The target is an mRNA interferase from unclassified Chloroflexota.

Target sequence: MARPTEHGEIWEVAVDKRRPVVIVSRDDVGGRREGTTVAAITSTVRGLPTEVLLDHRDGFPRLCAVNCDDLKTIRKTNLDRRIGRLSETKIESLDDALRFALQLR

Starting binder sequence: QRARRYLDYWLRVVEELDDLDDLAEFAREVIYQNFPEYAADFEAAKAEGTIEAIRDFMRRLFERRRRR

The two are predicted to dock like this:
């Protein structure tokens, strides 16, 4: 079944345990790609530029971080439920964190 | 360039967080990991119990580091 995903979407996944992730792969509007790359969201905040902090304004009741040092490519069948999408400002932060994490210009 | 990116990132987050507990948690991680010699001064600023006390402390520290 087609499963469209877009860069910056927040999904709940169940790989080893149930947890939220952010889609970092480019948009898949037709939903035909078999996999997608995601960054983990964690309550452990390290203070690194590879993190995007999320708080109550982002829909998270406690401070947490998108960890762009923790990227996994998963099958789209592991995406359970779309929780939401990062704001445009936070997508810009995500892009900066990914550039830092992957040593891109 | 990368050292400046750390300072720029930290300052951005310090200015953005609007909850005292969230700001204190983030600032504590930065200080203890990167500036442990300032831990006592940070705890004194935190004890004032305001967002502005922590922001002012972090701003002054980051400005000193940029100049050195």

Every structure and outcome here is a computed prediction, with no lab measurement behind it.

The first trial puts alanine in place of Glu29, in the binder's second helix, where the glutamate only grazes the target's Val45 and Arg46. Following this substitution, predicted binding to the target is enhanced, and Ala29 enters the working design. The alanine grazes the same residues, so the contacts do not explain the gain. A compact side chain may simply sit more easily beside this target loop.

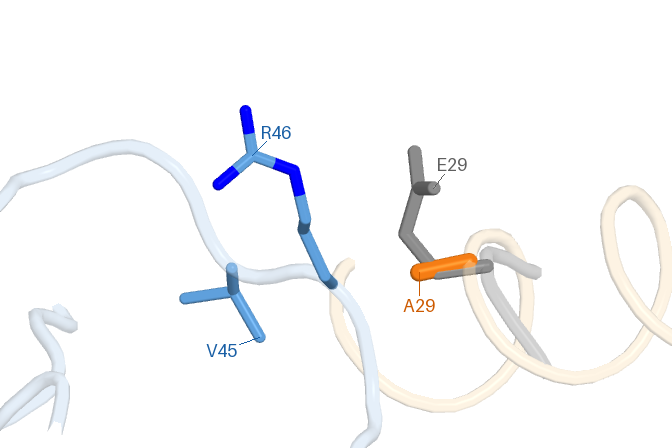
Alanine (orange) in place of binder Glu29 (gray), with the target's Val45 and Arg46 in blue. Throughout, dashed lines are the polar contacts of just the one model drawn; the text follows the consensus of the predictions, so the two can differ.

The next trial puts glutamine in place of Glu25, a second-helix residue in faint contact with the target's Ser43, Val45 and Leu63. Its predicted effect on binding is a probable wash, and Glu25 stays. The glutamine hydrogen-bonds to the Ser43 backbone and rests against Leu63. Binder Asp19 and Asp22 gain salt bridges to target Arg62 and binder Leu17 meets Leu63, while binder Asp18 stops packing against target Arg57. The added contacts apparently bring no net benefit.

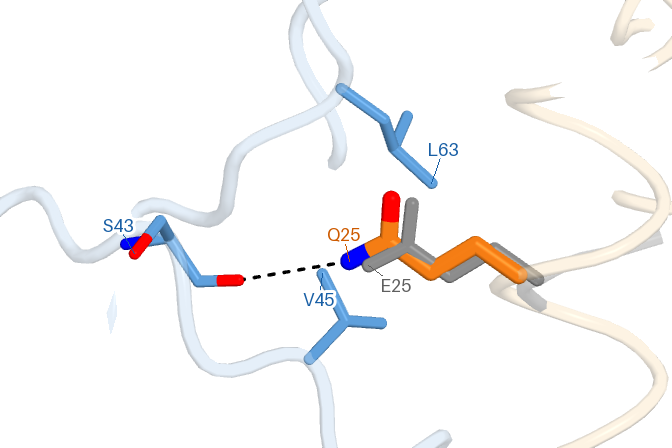
Glutamine in place of binder Glu25, with target Ser43, Val45 and Leu63.

Phenylalanine in place of Tyr9, in the first helix, comes together with arginine in place of Gln33, in the second. The tyrosine hydrogen-bonds to the backbone of target Leu48 and Glu51 and lies against Leu48 and Pro49, while the glutamine brushes target Arg46. With this pair, the modelled association seems to improve, and both join the working design. Phe9 gives up the hydrogen bonds but nestles among target Gly47, Leu48, Pro49 and Leu53, whereas Arg33 only skims Arg46 and Leu48. This nonpolar patch may prefer a ring without a hydroxyl, though neither substitution is tested alone.

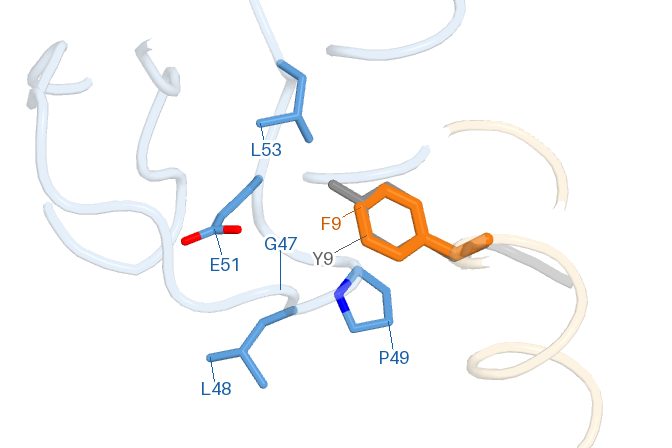
Phenylalanine in place of binder Tyr9, with target Gly47, Leu48, Pro49, Glu51 and Leu53.

Aspartate in place of Leu17 changes the loop between those helices, where the leucine lightly touches target Asp55, Arg57 and Leu63. For this variant, predicted affinity declines sharply, so Leu17 stays. The binder can no longer be placed reliably on the target, leaving no new contacts to read. One plausible cause is extra negative charge near target Asp55, which already has binder Asp18 and Asp22 close by.

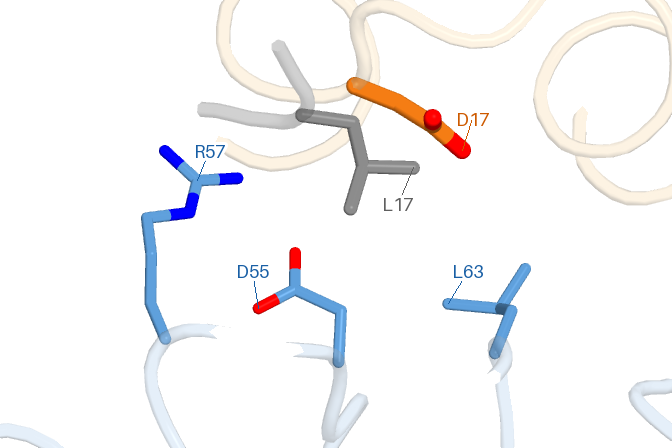
Aspartate in place of binder Leu17, with target Asp55, Arg57 and Leu63.

The second helix next receives arginine in place of Ala29 and tyrosine in place of Arg33. In the working design, Ala29 rests against target Arg46, and Arg33 skims target Arg46 and Leu48. When introduced into this binder, the pair is predicted to impair binding severely, and neither is kept. No dependable bound arrangement emerges. A long, positive side chain at position 29 could crowd and repel Arg46, but the tyrosine may share the blame.

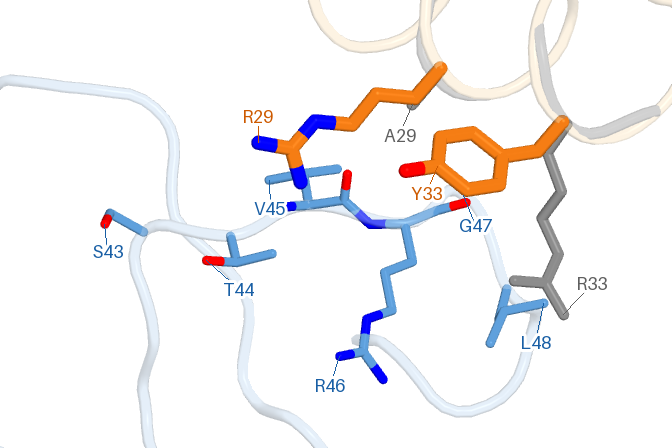
Arginine in place of binder Ala29 and tyrosine in place of Arg33, laid onto the earlier design's pose, with target Ser43 through Leu48.

Phenylalanine in place of Val30 alters a second-helix position that just reaches target Gly47. Following this substitution, computed binding is greatly reduced, and Val30 stays. The modelled complex is too uncertain to show contacts. There may be too little room for an aromatic ring, either against the target loop or between the binder's own helices.

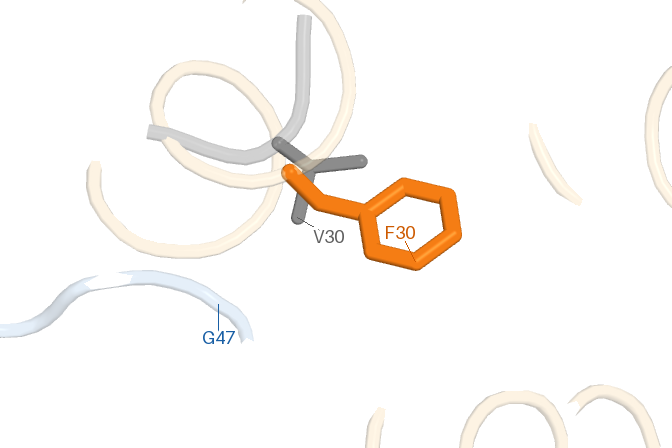
Phenylalanine in place of binder Val30, with target Gly47.

Glutamine in place of Arg2 and asparagine in place of Glu16 change opposite ends of the first helix. Arg2 grazes target Gln103, while Glu16 makes a salt bridge with target Lys90 and a backbone hydrogen bond to target Arg57. The prediction for this pair on the target is a probable wash, and the working design is unchanged. Gln2 leans on target Phe100. Asn16 loses the salt bridge, keeps the backbone bond and adds a hydrogen bond to Arg57. The salt bridge may be dispensable, or the new contacts may offset its loss.

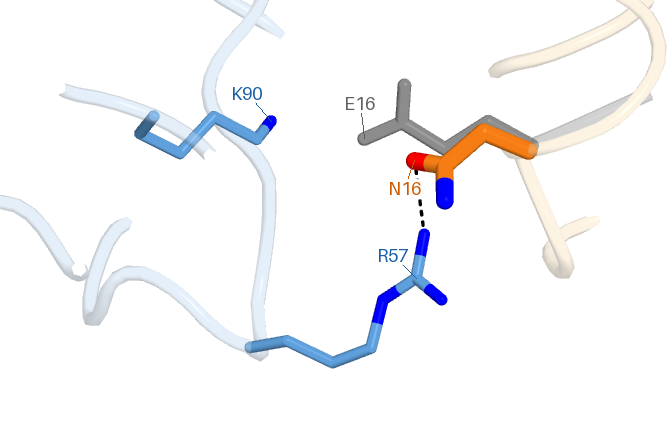
Asparagine in place of binder Glu16, with target Arg57 and Lys90.

The next trial puts leucine in place of Phe26, whose ring extends from the second helix onto target Gly47 and Leu53. With this substitution, the predicted association seems to deteriorate greatly, and Phe26 stays. Leucine still meets Leu53 but no longer covers Gly47. Binder Phe9 also loses its packing against target Leu53, as does binder Glu25 against target Leu63. The broad ring probably fills a space that leucine cannot, helping to seat the surrounding side chains.

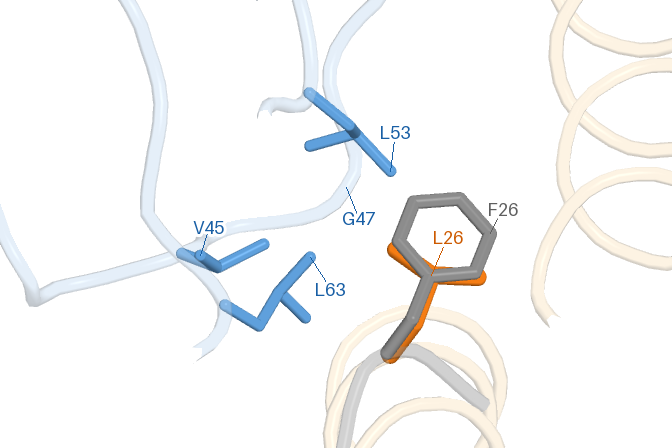
Leucine in place of binder Phe26, with target Val45, Gly47, Leu53 and Leu63.

Leucine in place of Arg2 is paired with glycine in place of Phe9, both in the first helix. Arg2 has only its marginal contact with target Gln103, and Phe9 lies against target Gly47, Leu48, Pro49 and Leu53. For this variant, computed affinity declines steeply, and both are dropped. Leu2 brushes target Phe100, and Gly9 makes no lasting contact. Binder Trp10 and Phe26 lose their hold on Gly47, although new packing appears at target Val45, Pro49 and Asp55. Losing the ring, and putting flexible glycine in a helix, is the likelier cause, but the trial does not isolate it.

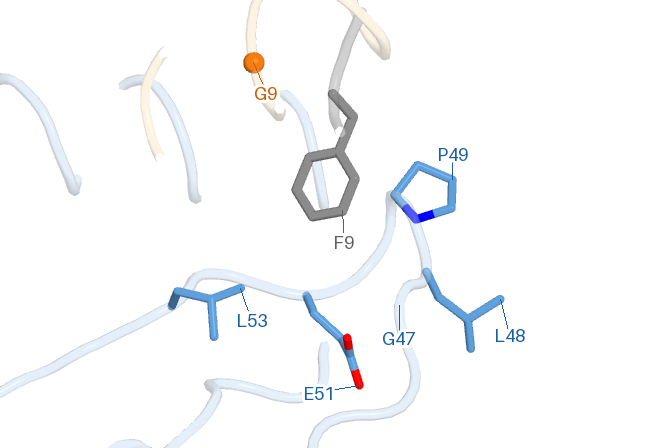
Glycine in place of binder Phe9, with target Gly47, Leu48, Pro49, Glu51 and Leu53.

Arginine in place of Asp19 reverses the charge of a binder loop residue that has no stable contact with the target. When introduced into this binder, it improves predicted binding, and Arg19 joins the working design. The arginine lies against target His56. Its longer reach may account for the gain, as may a less acidic binder loop near target Asp55.

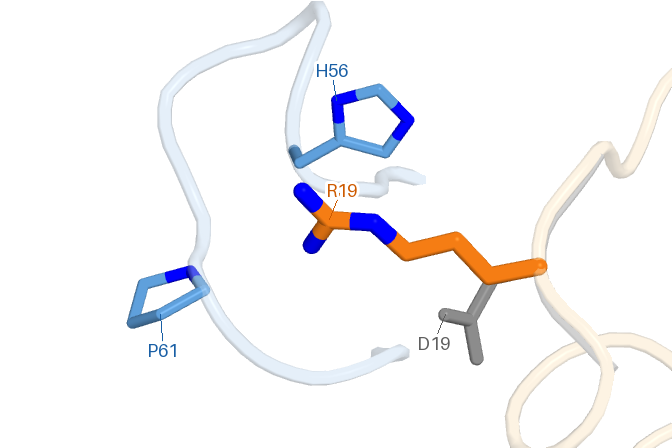
Arginine in place of binder Asp19, with target His56 and Pro61.

Glutamate in place of Asp22 lengthens a second-helix side chain that touches target Leu63 and sits near the like charge of target Asp55. Following this substitution, modelled binding is reduced, and Asp22 stays. Glu22 keeps the Leu63 contact, hydrogen-bonds to the backbone of target His56 and now presses against Asp55. Binder Glu16 and Leu17 also come close to Asp55, and binder Arg33 bonds to the backbone of target Arg46. Repulsion among the gathered acids plausibly outweighs the new contacts.

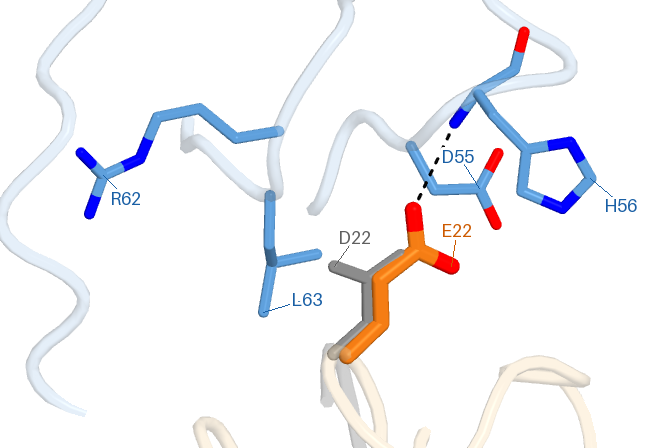
Glutamate in place of binder Asp22, with target Asp55, His56, Arg62 and Leu63.

Another second-helix trial combines glutamate in place of Asp21 with glutamine in place of Glu25. Asp21 has no regular partner on the target, and Glu25 rests on target Leu63. With these substitutions, the computed association seems to hold, and neither is adopted. Glu21 likewise finds no partner, and Gln25 keeps the Leu63 contact. As in the earlier glutamine trial, the charge at position 25 appears to matter little.

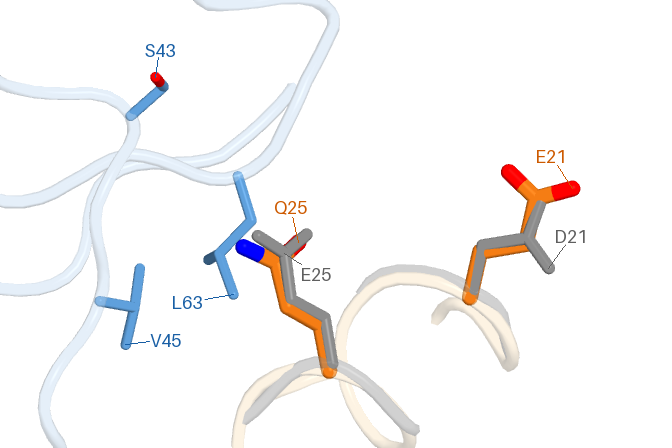
Glutamine in place of binder Glu25 and glutamate in place of Asp21, with target Ser43, Val45 and Leu63.

Tryptophan in place of Glu16 revisits the end of the first helix, where the glutamate pairs with target Lys90 and makes a backbone hydrogen bond to target Arg57. For the tryptophan variant, predicted affinity declines, and Glu16 stays. Trp16 keeps the backbone bond and spreads over target Leu53, Leu54, Asp55, Arg57 and Lys90, but the salt bridge is gone and binder Glu25 comes off target Leu63. Since the asparagine variant loses that bridge without a net penalty, bulk in a largely charged spot may be the problem.

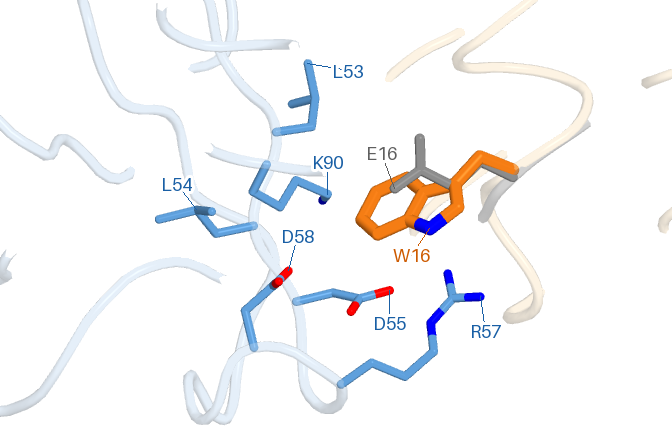
Tryptophan in place of binder Glu16, with target Leu53, Leu54, Asp55, Arg57, Asp58 and Lys90.

The next trial puts leucine in place of Val30, the second-helix residue in glancing contact with target Gly47. When introduced into this binder, the substitution is expected to impair binding, and Val30 stays. Leu30 has no persistent target contact, although binder Arg33 gains a hydrogen bond to the backbone of target Arg46. Alongside the heavier loss with phenylalanine, this suggests that the penalty grows with side-chain size, though the contacts do not show why.

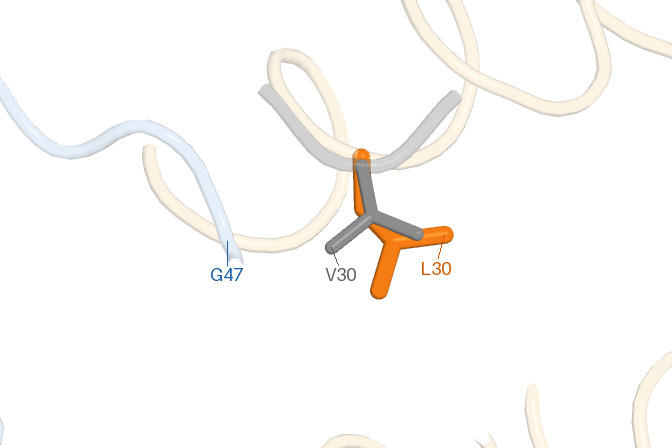
Leucine in place of binder Val30, with target Gly47.

Aspartate in place of Leu17, in the loop, is now combined with phenylalanine in place of Glu25, in the second helix. Both original residues lie against target Leu63 in the working design. The prediction for this pair on the target is a probable impairment, and a large one, so neither is kept. The binder finds no trustworthy position on the target. Asp17 did similar damage alone and could account for this result, leaving the effect of Phe25 unknown.

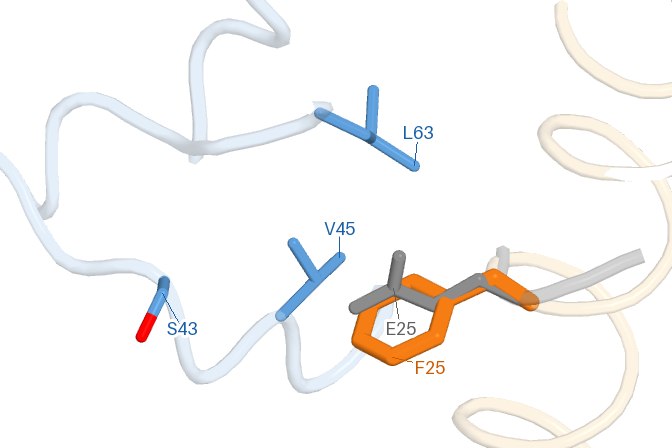
Phenylalanine in place of binder Glu25, with target Ser43, Val45 and Leu63.

Aspartate in place of Glu25 comes with proline in place of Ala29, at second-helix positions that touch target Leu63 and Arg46, respectively. For this variant, modelled affinity holds steady, and the working design is unchanged. Asp25 trades the Leu63 contact for a salt bridge with target Arg62, and Pro29 still sits against Arg46. Proline often disrupts a helix, but its compactness may suit this spot. Opposing effects of the two substitutions could also cancel.

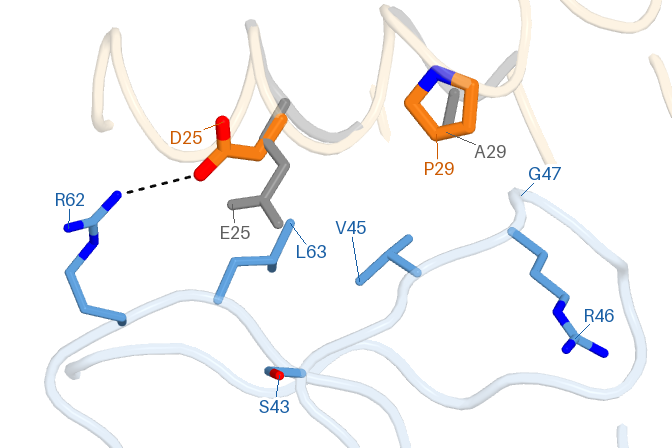
Aspartate in place of binder Glu25 and proline in place of Ala29, with target residues including Arg46, Arg62 and Leu63.

The best design overall carries phenylalanine in place of Tyr9, arginine in place of Asp19, alanine in place of Glu29 and arginine in place of Gln33. It is predicted to bind far better than the starting binder, and its interface is modelled with confidence.

Final binder sequence: QRARRYLDFWLRVVEELDRLDDLAEFARAVIYRNFPEYAADFEAAKAEGTIEAIRDFMRRLFERRRRR

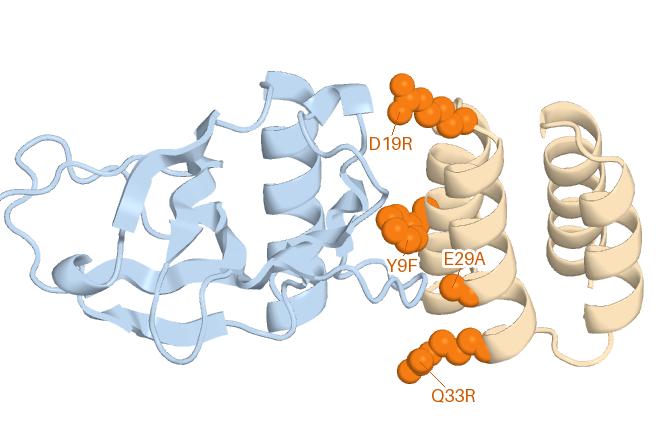
The whole final complex, with the target in pale blue, the binder in pale orange and the side chains that differ from the start as orange spheres.

For this target, the predictions favor an aromatic core, with binder Phe9 and Phe26 covering the nonpolar patch formed by target Gly47, Leu48, Pro49 and Leu53. The evidence is most direct for Phe26, since position 9 changes only in pairs. Around that core, binder Arg5 and Tyr6 meet target Phe100, binder Trp10 bonds to the target's Gly47 backbone, and binder Val13 touches target Leu53, although no trial varies them.

Near target Asp55, His56, Arg57 and Leu63, the predictions favor a binder with a polar residue at 16, leucine at 17, arginine at 19 and the shorter aspartate at 22, while the untested Asp18 bonds to His56 and Arg57. Beside target Arg46 and Gly47, they favor small side chains, with alanine at binder position 29 and valine at 30. Arg33 is less certain, because it arrives together with Phe9 and ends up near the like charge of target Arg46. Binder position 25 accepts several polar residues.

The changes to avoid, according to these predictions, are shrinking the core rings, adding bulk at binder positions 16, 30 and probably 29, and bringing more negative charge toward target Asp55. Extra contacts alone are a poor guide, as several variants gain them with no improvement in predicted binding.